A nanobody against an SCP domain-containing protein from Moorena

The site on this target, an SCP domain-containing protein from unclassified Moorena, posed a mixed chemical problem. A helical surface rich in polar and acidic side chains lay beside strands bearing aromatic and aliphatic ones, so a binder had to cover nonpolar surface while compensating polar groups for the water they lost. Every structure and outcome described here was computed, and none was measured.

Target sequence: MANNSAQSWANHLASNGIFKHSNTNNVGENLFVSYTTASSVDTATLANQAVTNWYEEVSDYDYANPGFSGKTGHFTQVVWKNSTQLGCGAAQGVKTIQGRQYNAFYVVCQYGPAGNVLGQFPNNVMKP

Starting nanobody (VHH): QVQLQESGGGLVQAGGSLRLSCAASGSISSSAVMTWYRQAPGKQREWVATMYSNGRTDYASSVEGRFTLSRDNAKNTVYLQMNSLKPEDTAVYYCNLLQRGFSYWGQGTQVTVSS

Predicted starting complex, target first:
Amino acid sequence: MANNSAQSWANHLASNGIFKHSNTNNVGENLFVSYTTASSVDTATLANQAVTNWYEEVSDYDYANPGFSGKTGHFTQVVWKNSTQLGCGAAQGVKTIQGRQYNAFYVVCQYGPAGNVLGQFPNNVMKP
Amino acid sequence: QVQLQESGGGLVQAGGSLRLSCAASGSISSSAVMTWYRQAPGKQREWVATMYSNGRTDYASSVEGRFTLSRDNAKNTVYLQMNSLKPEDTAVYYCNLLQRGFSYWGQGTQVTVSS
């Protein structure tokens, strides 16, 4: 798991104005994009925004019925106990949304071993 | 359109207290997350504290135990109570709201802690 892989994908997303998983083998992957009129956002702030956004899904996670959900999959990957390696990249692009132009800031993080494995949630997603 | 207004900054002696407010107006999502950052002259903007939509709070280690977040949902306002202030807390404090893929920033409020 290397920052180069995640950084390359972040650059690809920003250059093409797209938001898609890389399909990199053997990693979990969280993607974040934010749109803003701010001209720049430093990398540490952007990383914090990405993690905050992914973790916020904890509000929807049901520890009594553990498993995968589209509403909680970023959160479960963030906290996945067996994912012990992390590589992240960030990039800036431009996106027009409903006729208005925004700066678009992308973060890609890749986790190894991949999380969100069916049957493994109770052992990997622990109550705080 | 969302607008954020920070207030409550000022000059205070070391050991003193200030309470910052971040009032949000416009269409505010129930899943919105509000975060305080600060930036001292010549330094990178640094994360201070986050209020998640469910009311959970997290703090940077440099402020934990001294700073406390609270909110007033009726006013769409998050407060940062800053106690035991130190000169190194001197910075412009910025509020950020993140909702539905959009990031909104306030203009900032200056906090100056004299020794």
């Amino acid at each position: 798991m290397a920052n180069n892989s995640a950084q390359s994908w972040a650059n690809h997303l920003a250059s093409n104005g797209i938001f898609k998983h890389s399909n990199t083998n053997n990693v979990g992957e969280n993607l974040f994009v934010s749109y803003t009129t701010a001209s720049s956002v430093d990398t540490a702030t952007l990383a914090n925004q990405a993690v905050t956004n992914w973790y916020e899904e904890v509000s929807d996670y049901d520890y009594a019925n553990p498993g995968f959900s589209g509403k909680t999959g970023h959160f479960t990957q963030v906290v996945w106990k067996n994912s012990t390696q992390l590589g992240c990249g960030a990039a800036q692009g431009v996106k027009t949304i409903q006729g208005r132009q925004y700066n678009a800031f992308y973060v890609v993080c890749q986790y190894g071993p991949a999380g969100n494995v069916l049957g493994q949630f109770p052992n990997n997603v622990m109550k705080p | 359109q969302v607008q954020l207004q920070e207030s409550g900054g000022g000059l205070v002696q070391a050991g003193g207290s200030l309470r910052l407010s971040c009032a949000a107006s416009g269409s505010i999502s129930s899943s919105a997350v509000m975060t305080w950052y600060r930036q001292a002259p010549g330094k990178q903007r640094e994360w201070v504290a986050t209020m998640y939509s469910n009311g959970r709070t997290d703090y940077a280690s440099s402020v934990e135990g001294r700073f406390t977040l609270s909110r007033d949902n009726a006013k769409n306002t998050v407060y940062l109570q800053m106690n035991s202030l130190k000169p190194e807390d001197t910075a412009v404090y910025y509020c950020n709201l993140l909702q539905r893929g959009f990031s909104y920033w306030g203009q900032g409020t200056q906090v100056t802690v004299s020794s």

Numbering ran sequentially along each chain, without an antibody scheme. In the starting model, binder CDR3 lay along a target strand, with G101 and S103 hydrogen-bonded to target Y35 backbone to backbone. CDR1 and CDR2 faced the helix around target E56, while binder framework residues Y37, W47 and W105 covered target T45 and N48. Each mutant was made from the working design, meaning the best so far, which at first was this sequence.

The mutant L98->I ranked far worse than the start. In CDR3, the leucine had rested against target F32 and N53, where strand and helix met, and with isoleucine the nanobody could not be placed reliably. The two side chains have the same size, so shape was the likely cause: isoleucine branches next to the backbone and may have fitted this junction poorly.

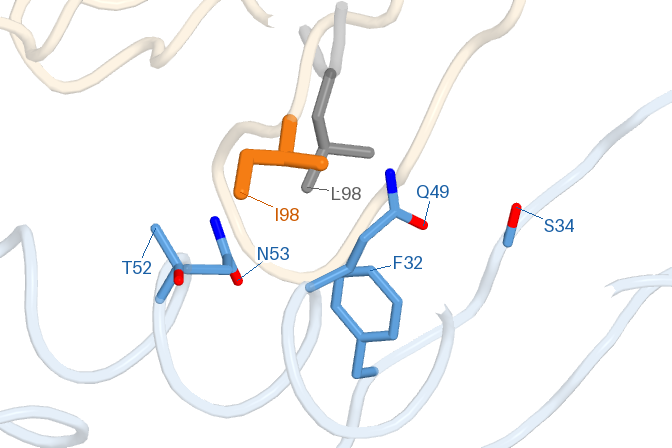
Binder L98->I, with the old side chain in gray, the new one in orange, and target F32, Q49, T52 and N53 among the residues in blue. The close-ups each come from a single predicted structure, whose polar contacts are dashed; the description keeps to bonds found in a majority of the models.

With S31->A + G101->R + F102->K, the modelled interaction became much weaker. Binder A31 only grazed target E56 and S59. Binder R101 reached target F19 and H74, and its backbone bonded to target V33 and N53 in place of Y35. Binder F102 had lain against target Y35, I97 and Y102, whereas the lysine met target V33 and Y35. The whole nanobody shifted, and despite new CDR3 contacts its Y37 and W47 lost target N48. Putting positive charges into this part of the loop may have upset its alignment with the strand, though neither was tested alone.

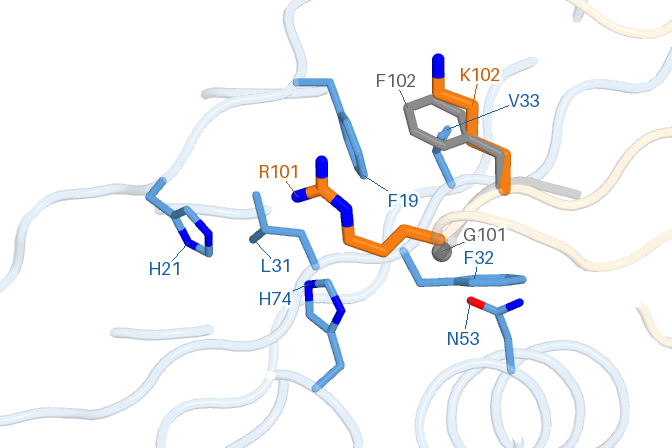
Binder G101->R + F102->K near target F19, V33, N53 and H74, with the old binder laid onto the new pose.

Y52->Q + F102->Y came out far behind in the prediction. Binder Y52 in CDR2 had covered target T52, Y55 and E56, and binder F102 had occupied the hydrophobic cluster around target I97. The mutant gave no dependable arrangement to inspect. Removing one ring or adding a hydroxyl to the other could each have been costly.

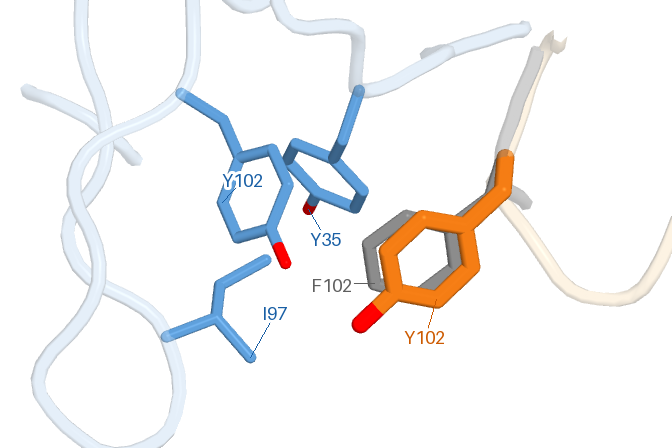
Binder F102->Y beside target Y35, I97 and Y102, with the mutant laid onto the earlier design's pose.

The combination S31->A + T50->S + L98->M was predicted to bind worse. Binder A31 settled against target E56, M98 added target Q49 and T52 to the leucine's contacts, and binder S53 gained a hydrogen bond to target S59. The visible loss was small, as binder S50 gave up the threonine's faint contact with target T52. The contacts did not explain the decline.

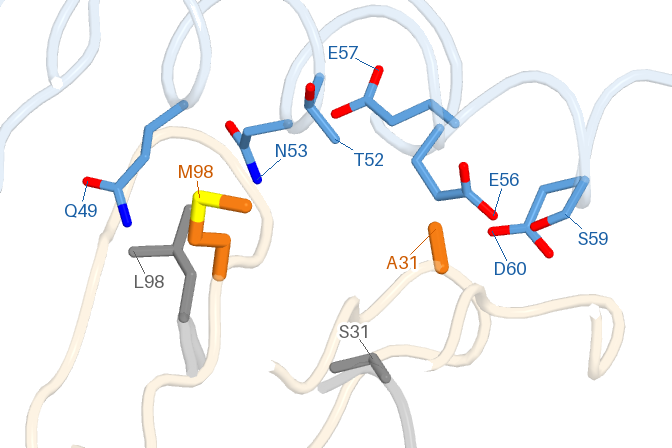
Binder L98->M and S31->A with target Q49, T52, N53, E56, S59 and D60.

A much weaker modelled interaction followed T50->R + N54->L + R56->I, all in CDR2. Binder R50 hydrogen-bonded to target T52, and L54 made fuller contact with target S59. However, I56 lost the arginine's contact with target Y55, and binder Y37 no longer lay against target N48. A bulky arginine at position 50 may have disturbed the nearby framework contact, but its share could not be separated.

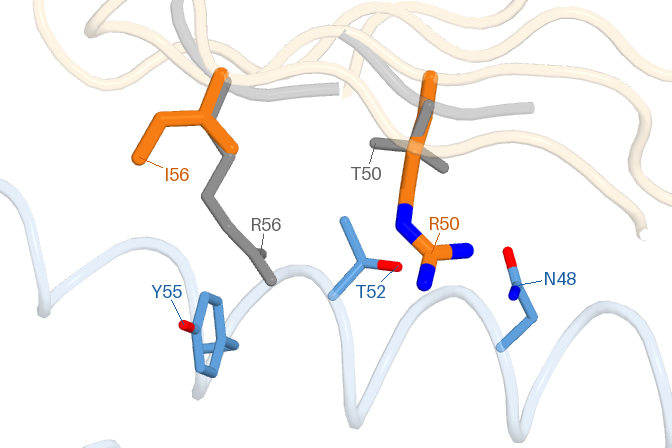
Binder T50->R and R56->I with target N48, T52 and Y55.

S103->D alone ranked far worse. The binder serine had hydrogen-bonded to target Q49 while its backbone bonded to target Y35 and T36, tying strand and helix together. With aspartate, no trustworthy pose emerged. A larger, charged group was probably hard to accommodate so close to the paired backbones, where it would have had to shed water.

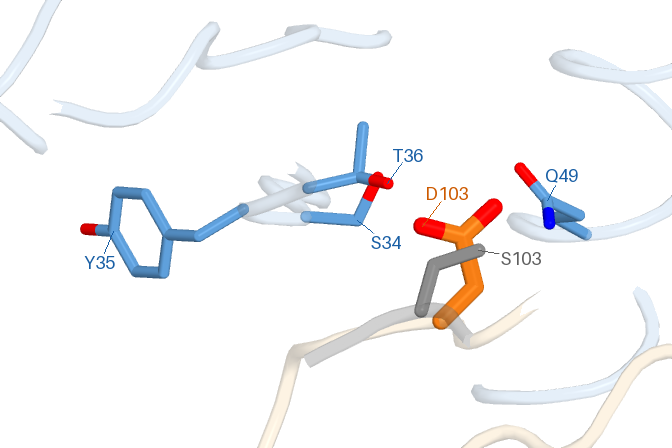
Binder S103->D near target S34, Y35, T36 and Q49, with the mutant laid onto the earlier design's pose.

The CDR3 mutant L98->F + G101->A + S103->H was predicted to bind much worse. Its placement was too uncertain for new contacts to be read. All three replacements added bulk, either against target F32 and N53 or where the binder backbone paired with target Y35. Crowding was plausible, although no single replacement could be blamed.

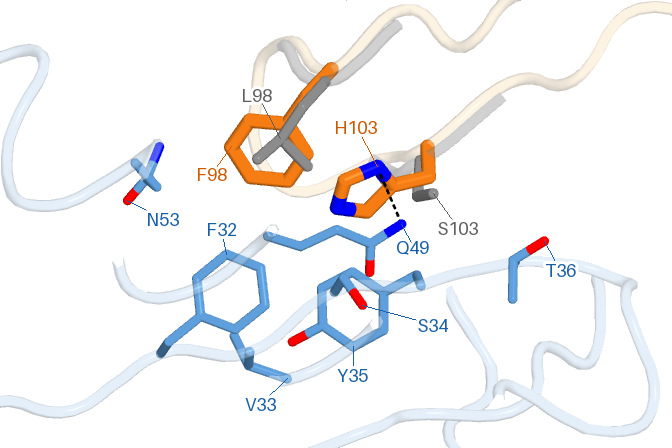
Binder S103->H and L98->F with target F32, Y35, T36, Q49 and N53.

For Y52->Q + R56->Y, the modelled interaction grew weaker. Binder Q52 kept contact with target E56 but lost T52 and Y55, while binder Y56 leaned on target Y55 as the arginine had. The reduced coverage suggested that the broad ring at binder position 52 mattered, and that a ring at 56 was no substitute.

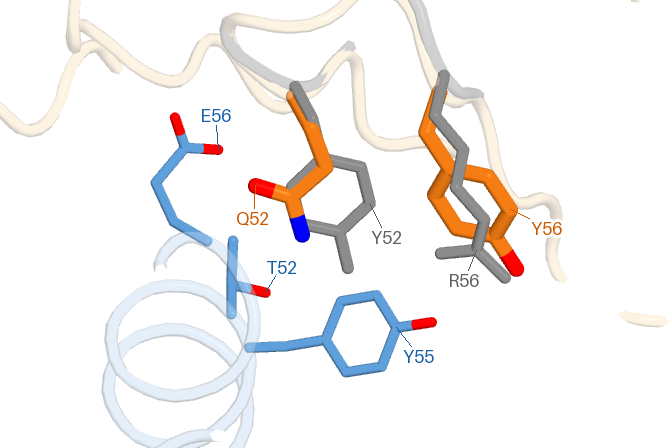
Binder Y52->Q + R56->Y with target T52, Y55 and E56.

R56->S + F102->L + S103->G fell far behind in the prediction, and no reliable complex was obtained. The replacements shortened the side chain that had reached target Y55, removed the ring from beside target Y35, I97 and Y102, and deleted the hydroxyl facing target Q49. Glycine may also have loosened the paired stretch of CDR3.

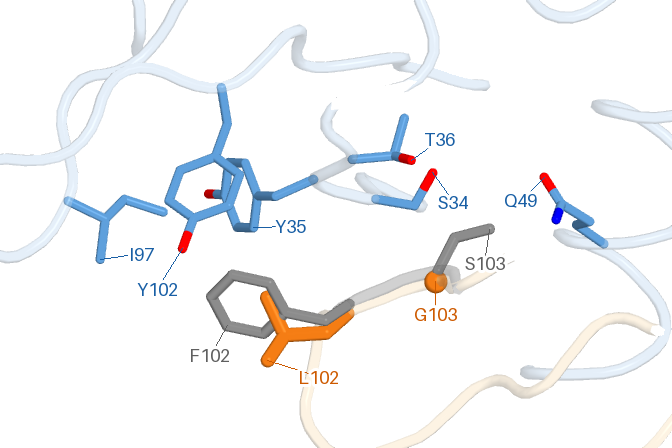
Binder S103->G and F102->L near target Y35, T36, Q49, I97 and Y102, with the mutant laid onto the earlier design's pose.

The mutant S31->G + G101->D + F102->W ranked worse. Binder position 31 remained at the fringe of target E56. Binder D101 kept the backbone bond and added contact with target V33 and Y35, while W102 met the same cluster as phenylalanine. Nothing in these contacts accounted for the drop, and the starting sequence remained the working design.

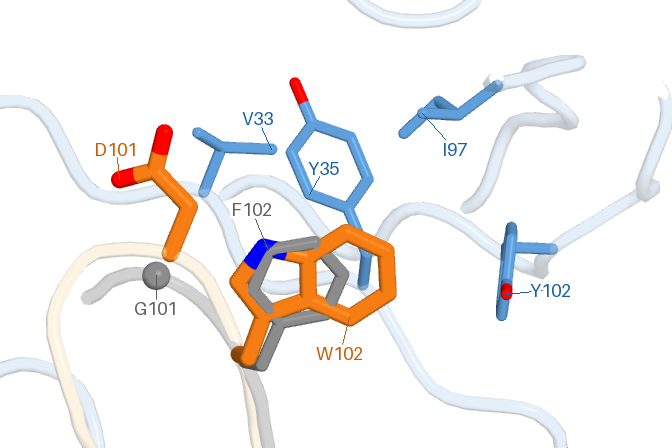
Binder F102->W and G101->D with target V33, Y35, I97 and Y102.

S31->R came out ahead in the prediction. Where the CDR1 serine had only brushed target E56, arginine formed salt bridges with target E56 and D60. Its length and positive charge apparently suited these carboxylates, about a helical turn apart, in a way that alanine and glycine could not. The gain belonged to this replacement alone, and R31 entered the working design.

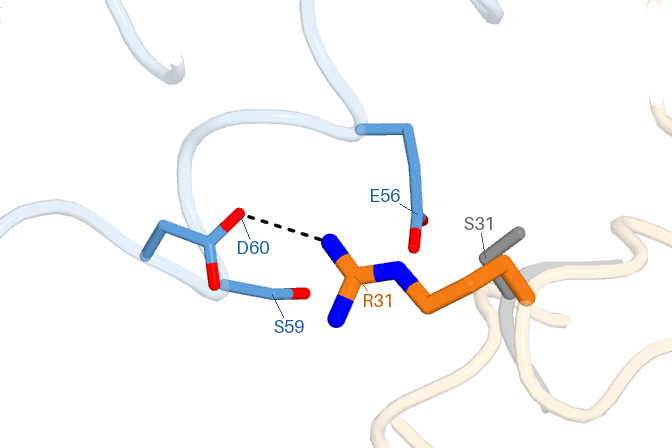
Binder S31->R with target E56, S59 and D60.

Adding N54->Y + G101->F left the ranking essentially unchanged. Binder Y54 extended the asparagine's contact with target S59 to E56 and V58. Binder F101 lay against target V33 and Y35 with its backbone bond intact, but binder Y37 lost its packing against target N48. The extra aromatic surface brought no net predicted benefit, and neither replacement was kept.

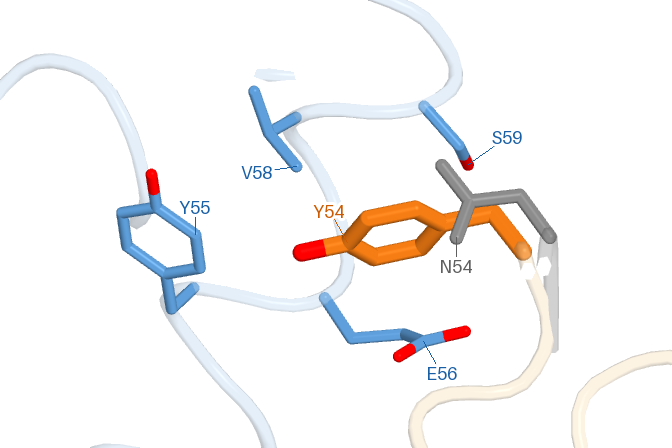
Binder N54->Y with target Y55, E56, V58 and S59.

With V33->I + G101->Q, the modelled interaction got stronger. In CDR1, isoleucine touched target T52 and E56, as valine did in the working design, perhaps filling the space more fully. Binder Q101 preserved the backbone bond and added side-chain contact with target V33 and Y35. Aspartate and phenylalanine had made those same contacts in mutants that did not improve, so the credit could not be assigned to glutamine alone. Both replacements were carried forward.

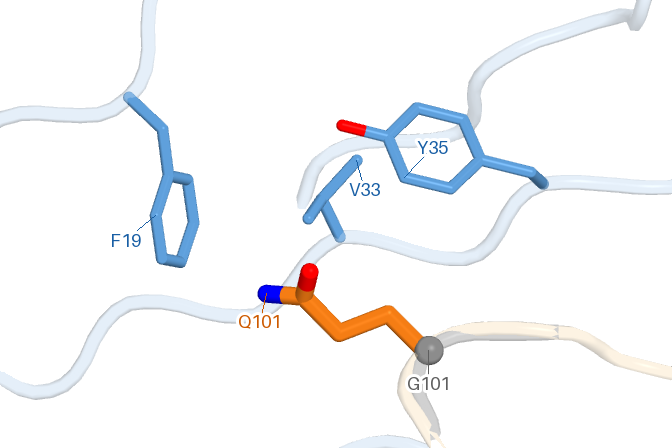
Binder G101->Q with target F19, V33 and Y35.

I33->T was predicted to bind worse than this working design. The binder threonine stayed against target T52 and made a hydrogen bond to target E56, but binder R31 lost its salt bridge to that glutamate. The hydroxyl may have competed with arginine for the carboxylate while offering less nonpolar surface. Isoleucine was retained.

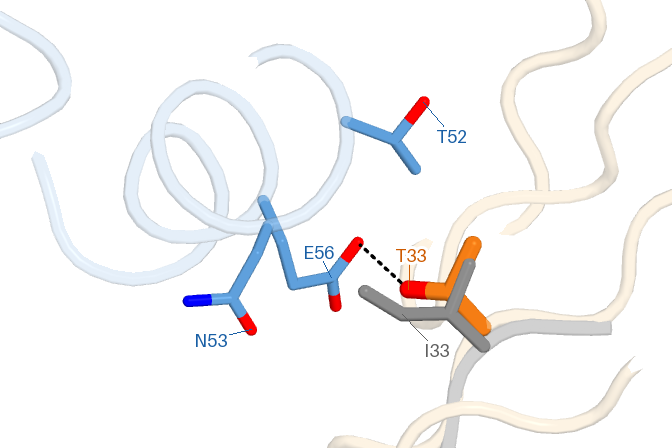
Binder I33->T with target T52, N53 and E56.

The pair Y52->T + S103->A ranked far worse. Binder T52 scarcely reached target E56 and left target T52 and Y55 uncovered. Binder A103 kept the backbone bonds but lost the hydrogen bond to target Q49. The losses spread: binder R31 gave up its salt bridge to target E56, binder N54 its contact with target S59, and binder Q101 its contact with target V33. The ring, the hydroxyl or both probably helped to seat the neighbouring residues.

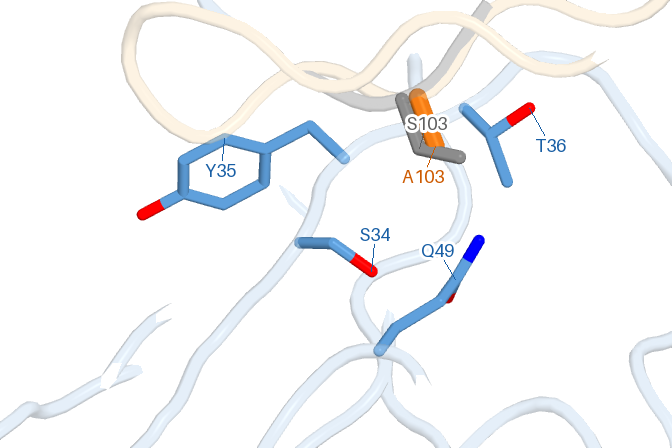
Binder S103->A with target S34, Y35, T36 and Q49.

N54->R + R56->K + L98->M was predicted to bind better, and all three were kept. Binder R54 stayed against target S59, hydrogen-bonded to its backbone and formed a salt bridge with target D60. Binder K56 skimmed target Y55, where the arginine by then had no steady contact. Binder M98 retained target F32 and exchanged N53 for Q49 and T52. The new charge pair was a plausible source of the gain, but it was not isolated, and methionine had also appeared in a mutant that ranked worse.

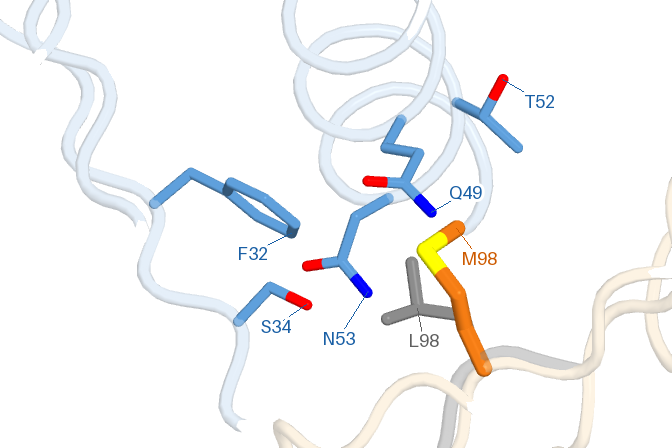
Binder L98->M with target F32, Q49, T52 and N53.

That mutant was the best design overall, carrying S31->R + V33->I + N54->R + R56->K + L98->M + G101->Q. It ranked far better than the start, and its interface was predicted with confidence.

Final sequence: QVQLQESGGGLVQAGGSLRLSCAASGSISSRAIMTWYRQAPGKQREWVATMYSRGKTDYASSVEGRFTLSRDNAKNTVYLQMNSLKPEDTAVYYCNLMQRQFSYWGQGTQVTVSS

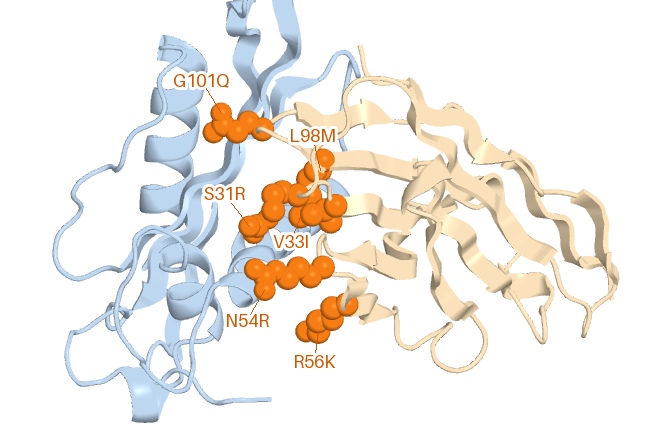
The whole final complex, with the target in pale blue, the binder in pale orange and the side chains that differ from the start as orange spheres.

Along the target helix, the predictions favored long, positive side chains facing E56 and D60, most clearly arginine at binder position 31 and probably also at 54. They favored a nonpolar side chain such as isoleucine at binder 33, and tyrosine at binder 52 spanning target T52, Y55 and E56. Binder Y37, W47 and W105, never varied, covered target T45 and N48. Along the strand, the preferred CDR3 kept its backbone paired with target Y35, with leucine or methionine at 98, phenylalanine at 102 in the hydrophobic cluster, and a small serine at 103 bonded to target Q49. Binder position 101 had room for glutamine.

The predictions argued against isoleucine at binder 98, aspartate at 103 and threonine at 33. Less directly, since these came in combinations, they also argued against replacing binder T50, Y52 or F102. Added contacts alone did not ensure a better ranking, and the predicted gains came only in designs that kept binder Y52, F102 and S103 in place.